# Mutating a minibinder against a TonB family protein

The target is an energy transducer TonB family protein from Acetobacteraceae.

Target sequence: VAAGPAAPQAAPARPAAPPASYVSRLSSALERAKRYPTAARLRRQEGTGVLTFSMRGDGTVTGWRLVRGTGHAELDEEILAMIQRASPLPAPPPEMGDPVTLTVPVRFSVR

Starting binder: DKDFLKPMSILGEGEYDPKYSDKFKKVAARIEKAAYDGDEKELSKALDEFVKLFDEYMDYKDQ

The predicted pose of the binder on its target:
Amino acid sequence: VAAGPAAPQAAPARPAAPPASYVSRLSSALERAKRYPTAARLRRQEGTGVLTFSMRGDGTVTGWRLVRGTGHAELDEEILAMIQRASPLPAPPPEMGDPVTLTVPVRFSVR
Amino acid sequence: DKDFLKPMSILGEGEYDPKYSDKFKKVAARIEKAAYDGDEKELSKALDEFVKLFDEYMDYKDQ
């Protein structure tokens, strides 16, 4: 993770939103990596967390932060394990830059 | 040492659905402004709103 030097100075020229096709591929990759912890599922623990992560242009995840917890420690721990297992992610299109920082919801729900 | 969010794109199936597109755009803008301003309390509120909207959307899609 690059610590704070240049990215804030470029803030006025923000990258465009990711293309829908990339969003679909990224969501599928994250969903494949997500595991519902067995104990949490048996206890019917549910919630949605919000994860910010950074990746290189080749899809390698280089940093992450859970900016909003799910309400349950086991689910929060799974989100952090999930993003590490998911690396490398599908490479972002070049117009998104390098590195790319994204914020995503991660939901756990029992049916 | 603040965890300021960079400008964010909201990901997931909600970006496609016209019924929810405007709502997601508004909450994303609220999050982005709060992160840019370094306003942690406003950021927490905006993230709460986002989670509620996302959960509502996911329940809607599953019907």

All structures and outcomes here are computed predictions, not measurements.

## 1. Positions 5, 48 and 55

Is the variant with L to S at position 5, D to R at 48 and D to I at 55 worse at binding than the starting design, our first baseline?

Result: Yes, it is predicted to be far worse.

In the baseline, binder L5 rests against target V67, D48 forms a salt bridge with target R68, and D55 bonds to target T48 and R107. The variant cannot be placed reliably. Removing two acidic partners of arginines is a plausible cause, though no mutation is tested alone.

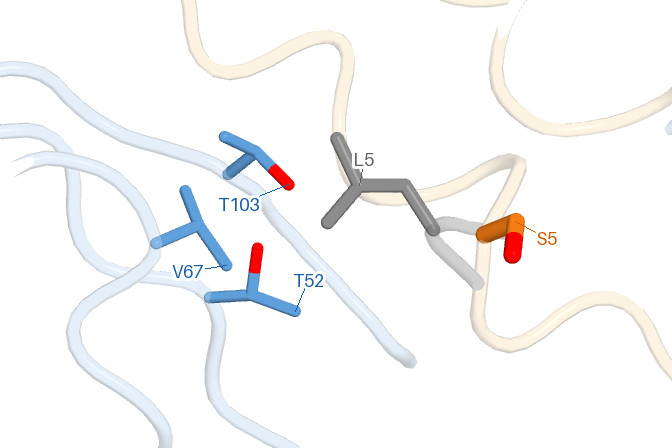
L to S at position 5, overlaid on the earlier pose near target T52, V67 and T103 (old side chain gray, new orange, target blue). The close-ups each come from a single predicted structure, whose polar contacts are dashed; the text counts only contacts that most of the models share.

## 2. Positions 6, 7 and 59

If we swap K to I at position 6, P to L at 7 and D to P at 59, does the binder hold on any differently?

Result: Not really; predicted binding is about the same, so the baseline stays.

Binder I6 and L7 only graze target T103. Binder D59's salt bridge with target R107 dwindles to a faint touch, and the shifted pose separates binder S9 from target P18. Either those contacts matter little here or other changes compensate.

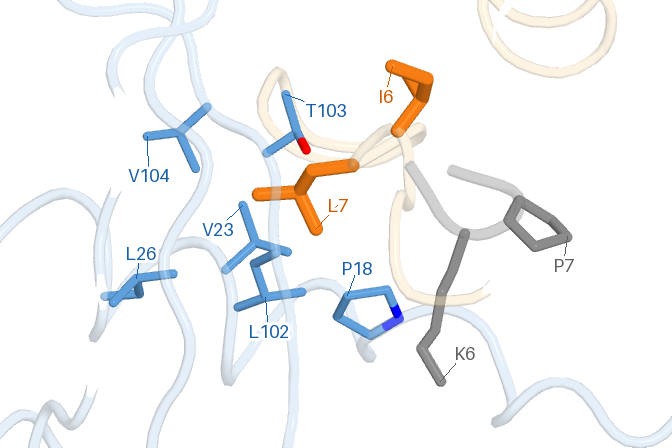
K to I at position 6 and P to L at 7 near target P18 and T103, with the old binder overlaid on the new pose.

## 3. Positions 5, 50 and 59

What happens to binding with L to F at position 5, F to P at 50 and D to I at 59?

Result: Predicted binding deteriorates sharply.

No dependable complex emerges. Binder F50 normally lies against target V50 and P105, and proline both removes that ring and tends to break helices. It is a natural suspect, but the other mutations also replace interface residues.

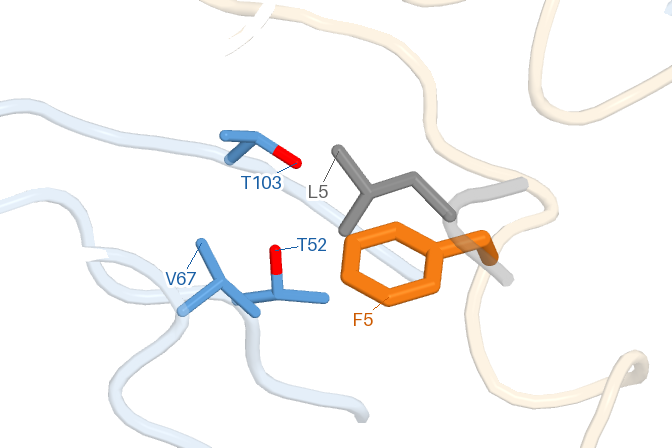
L to F at position 5, near target T52, V67 and T103.

## 4. Position 51

Is the variant with V to M at position 51 going to bind worse?

Result: Yes, it is expected to bind worse.

From the binder's third helix, V51 touches target T48 and R68. Methionine keeps T48 but trades R68 for target V50, and the pose moves. The site seems to suit compact valine better than a long, flexible chain.

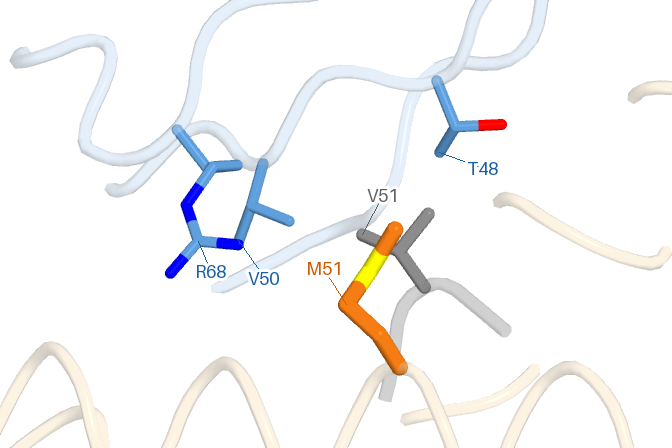
V to M at position 51, near target T48, V50 and R68.

## 5. Positions 44, 47 and 48

Is the variant with S to Y at position 44, L to F at 47 and D to W at 48 a worse binder than the baseline?

Result: Yes, far worse in the prediction.

Binder S44 has no lasting contact, but L47 sits against target V50 and V67, and D48 pairs with target R68. With three aromatics here, the binder finds no convincing position. Crowding, the missing charge or both could be responsible.

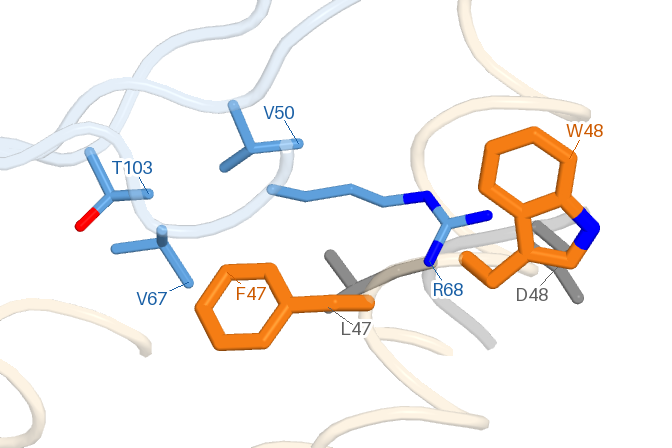
L to F at position 47 and D to W at 48, near target V50, V67 and R68.

## 6. Position 11

If we swap L to Y at position 11, does the binder's hold change?

Result: Not really; the modelled hold is much as before, and leucine stays.

In the binder's loop, L11 brushes target P18 and V23. Tyrosine brushes target V23 and S27 in a shifted pose. Neither large side chain engages firmly, which may explain the tie.

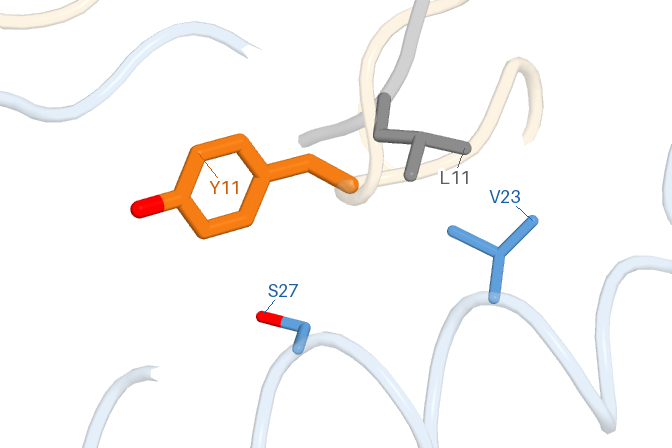
L to Y at position 11 near target V23 and S27, with the old binder overlaid on the new pose.

## 7. Position 5

What happens to binding when the binder carries L to P at position 5?

Result: Predicted binding improves, and this becomes the baseline.

Proline gives up leucine's contact with target V67 and finds no stable partner. The binder repositions, however, bringing its E15 against target A20. Proline may help indirectly by reshaping the first helix, since its own contacts don't explain the gain.

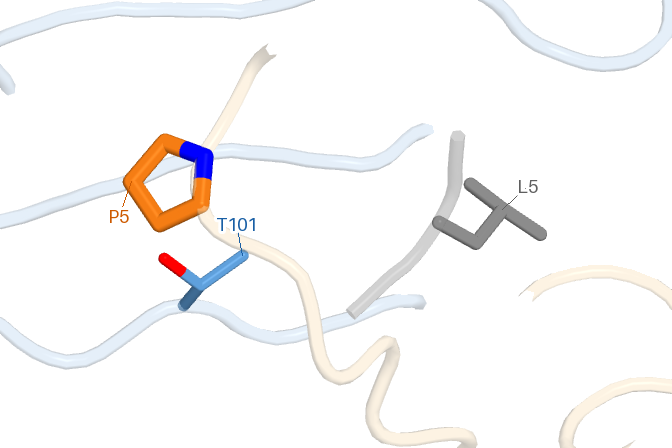
L to P at position 5 near target T101, with the old binder overlaid on the new pose.

## 8. Position 11

Is the variant adding L to A at position 11 going to bind worse?

Result: No, it is predicted to bind better. A11 joins P5 in the baseline.

In the previous pose, binder L11 leans on target V104 and P105. Alanine loses both, but the loop resettles: binder M8 makes a backbone hydrogen bond with target T101, and I10 meets target L102. Binder Y16 replaces E15 against target A20. A smaller side chain may let the loop approach the target's strand.

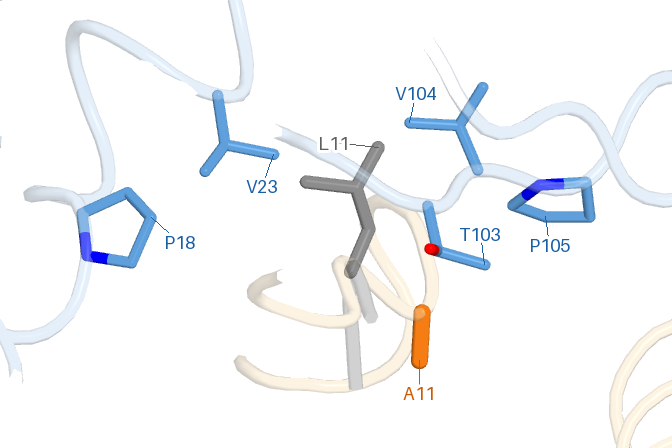
L to A at position 11, near target T103, V104 and P105.

## 9. Positions 13, 32 and 47

Is the variant with E to R at position 13, E to M at 32 and L to A at 47 worse than the baseline?

Result: Yes, its computed binding is far worse.

Binder position 13 makes only glancing contact either way. M32 loses glutamate's salt bridge to target R14, and A47 keeps target V50 but no longer reaches V67 or R68. The loop also leaves its contacts with target T101 and L102 for E31, K34 and M82. The blame cannot be assigned to one mutation.

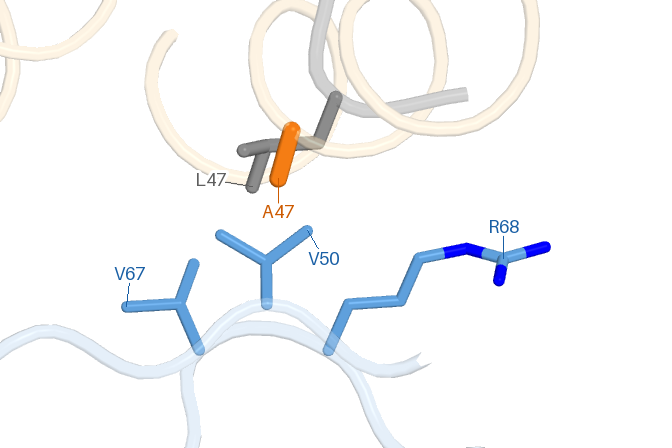
L to A at position 47, near target V50, V67 and R68.

## 10. Position 47

If we swap L to M at position 47, does the binder hold on differently?

Result: Yes, its predicted hold weakens.

Methionine retains target V50 and R68 but misses V67, while binder I10 loses target P18. Both side chains are hydrophobic, so leucine's branched shape probably fits this patch better.

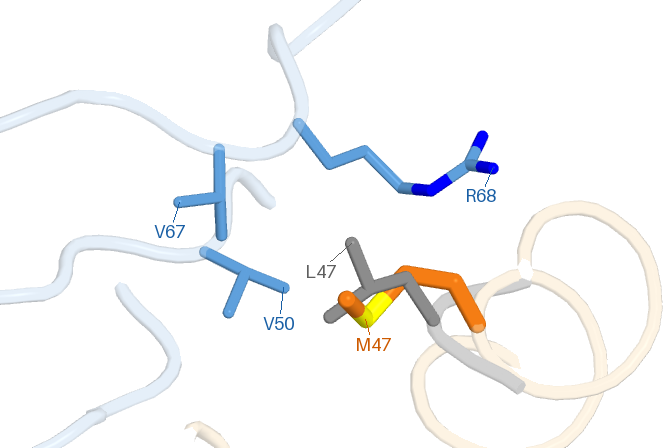
L to M at position 47, near target V50, V67 and R68.

## 11. Position 54

What happens to binding with F to N at position 54?

Result: Modelled binding deteriorates greatly.

Binder F54 spans target P105 and R107, whereas the smaller, polar asparagine reaches only P105. The loop shifts too, gaining backbone bonds to target T103 while giving up contacts with T101, L102 and P18. The new bonds apparently cannot offset the losses.

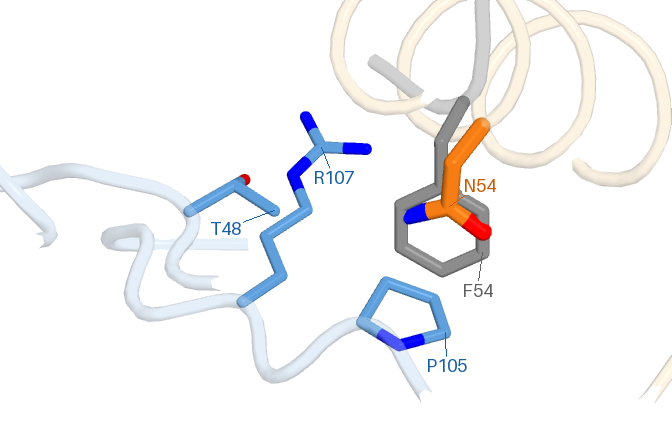
F to N at position 54, near target T48, P105 and R107.

## 12. Position 51

Is the variant with V to S at position 51 going to bind worse?

Result: Yes, it is expected to be far worse.

Serine lacks the nonpolar surface that valine presents to target T48 and R68, and the binder's placement becomes uncertain. Together with the methionine variant, this suggests the site needs something both compact and hydrophobic.

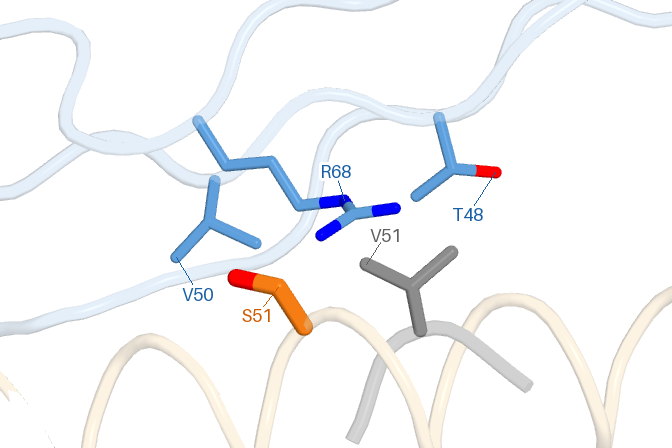
V to S at position 51, near target T48, V50 and R68.

## 13. Position 20

Is the variant with Y to F at position 20 worse at binding than the baseline?

Result: Yes, it is predicted to be worse.

Neither residue keeps in contact with the target, so the effect looks indirect. Without the hydroxyl, the binder's loop moves toward target T103 and loses contacts with T101, L102 and P18. The contacts don't reveal why.

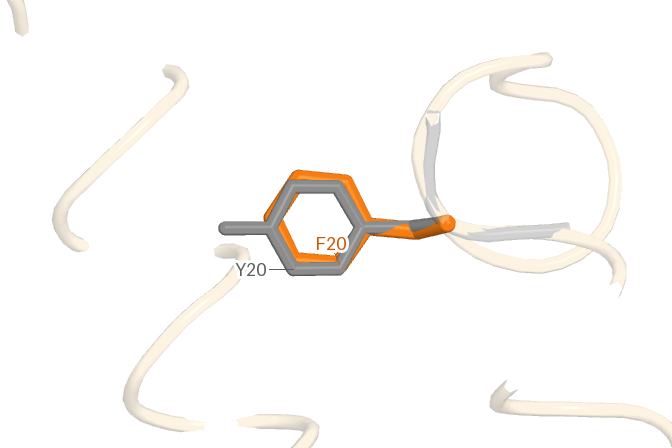
Y to F at position 20, with no target residue close enough to draw.

## 14. Positions 5, 15 and 54

If we swap P to L at position 5, E to M at 15 and F to N at 54, does the binder hold on any differently?

Result: Yes, it is predicted to hold on better. All three mutations enter the baseline.

Binder P5 only skims target T101, while the restored leucine settles against target T52 and V67. In the new pose, binder D1 bonds to target R65 and F4 meets target F53. M15, like the glutamate before it, has no regular partner, and N54 again keeps target P105 but loses R107.

Context matters: asparagine alone is very costly, and leucine earlier loses to proline. The combination may support a different fit, but no single mutation can claim the credit.

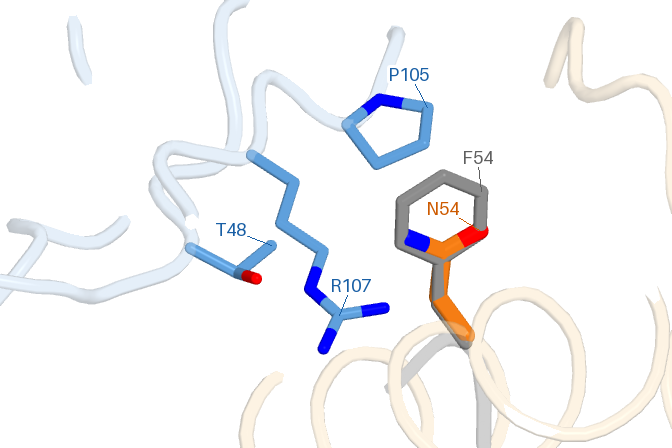
F to N at position 54, near target T48, P105 and R107.

## 15. Position 11

What happens when the binder carries A to S at position 11?

Result: Predicted binding deteriorates.

Both residues form a backbone hydrogen bond with target T103. Elsewhere, binder D55 gains packing against target R107, but D1, F4 and S9 lose links to target R65, G63 and T101, respectively. The added hydroxyl may unsettle a closely fitted loop.

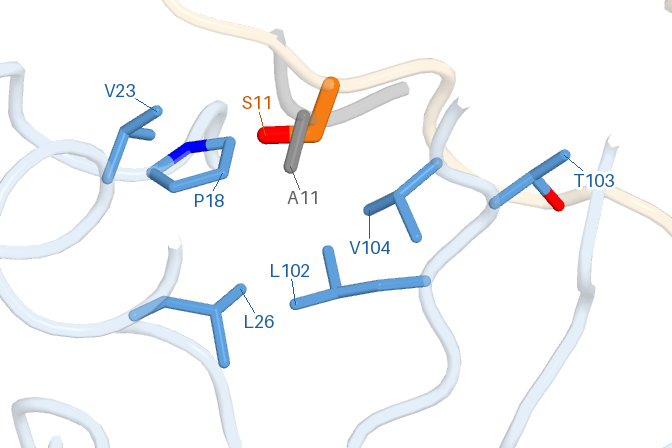
A to S at position 11, near target V23, L26, T103 and V104.

## 16. Position 9

Is the variant with S to F at position 9 going to bind worse?

Result: Yes, computed binding is worse.

Phenylalanine keeps the backbone bonds to target T101 and T103 and spreads across target P15 through P18 and L102. However, serine's hydrogen bond to the backbone of target A16 disappears. Binder D1 also loses target R65, and L5 leaves target T52 and V67. The extra local packing seems not to repay these costs.

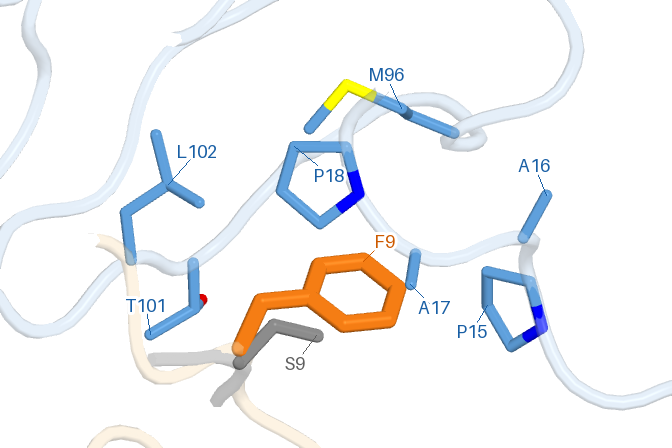
S to F at position 9, near target P15, A16, P18 and L102.

## 17. Positions 4, 5 and 36

Is the variant with F to N at position 4, L to K at 5 and Y to K at 36 worse than the baseline?

Result: Yes, it is predicted to be far worse.

Binder F4 covers target T52, F53, G63, W64 and R65, L5 meets target T52 and V67, and Y36 just brushes target P12. None of the polar replacements stays in contact. Losing the first helix's hydrophobic pair is the likeliest cause, though the mutations aren't separated.

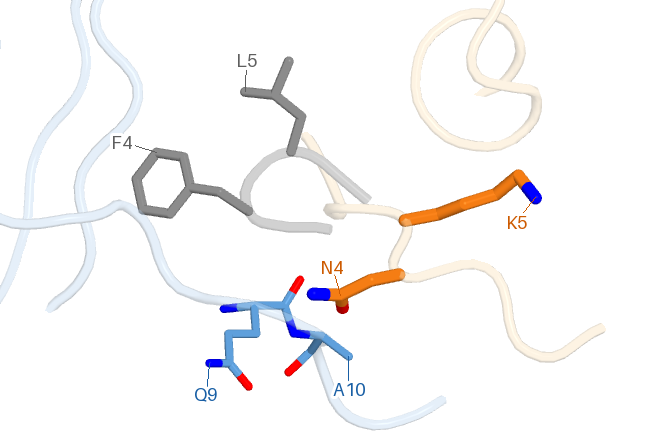
F to N at position 4 and L to K at 5 near target Q9 and A10, with the old binder overlaid on the new pose.

## What this target wants

Variant 14 is the best design, with far better predicted binding than the start. Its net mutations are L to A at position 11, E to M at 15 and F to N at 54.

Final binder: DKDFLKPMSIAGEGMYDPKYSDKFKKVAARIEKAAYDGDEKELSKALDEFVKLNDEYMDYKDQ

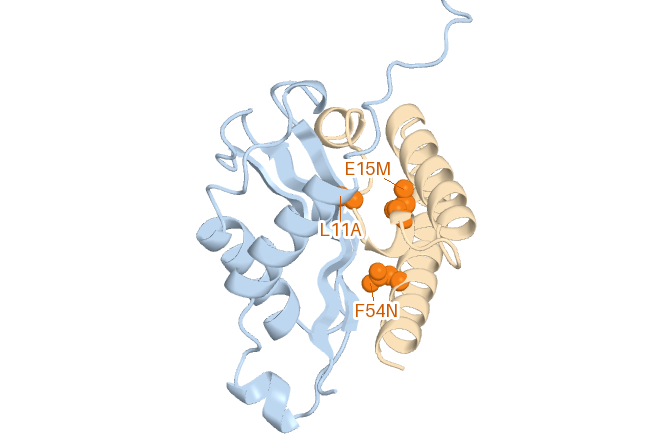
The final complex, with the target pale blue, the binder pale orange and side chains that differ from the start as orange spheres.

In this pose, the predictions favor hydrophobic binder residues F4 and L5 against the target strands around T52 and V67. They also favor small loop residues, S9 and A11, whose backbones bond to the target strand carrying T101 and T103. Nearby, binder Y16 rests on target A20 and V23.

On the third helix, they favor branched, nonpolar L47 and V51, with aromatic F50 against target V50 and P105. Acidic binder residues meet the target's arginines: E32 with R14, D48 with R68, and D55 and D59 with R107. None of these salt bridges is tested alone, and D59's may be dispensable.

The predictions argue against methionine at binder positions 47 and 51, serine at 11 and 51, a bulky ring at 9 and removing Y20's hydroxyl. They favor N54 only in the company of L5 and M15, so that mutation should not be borrowed on its own.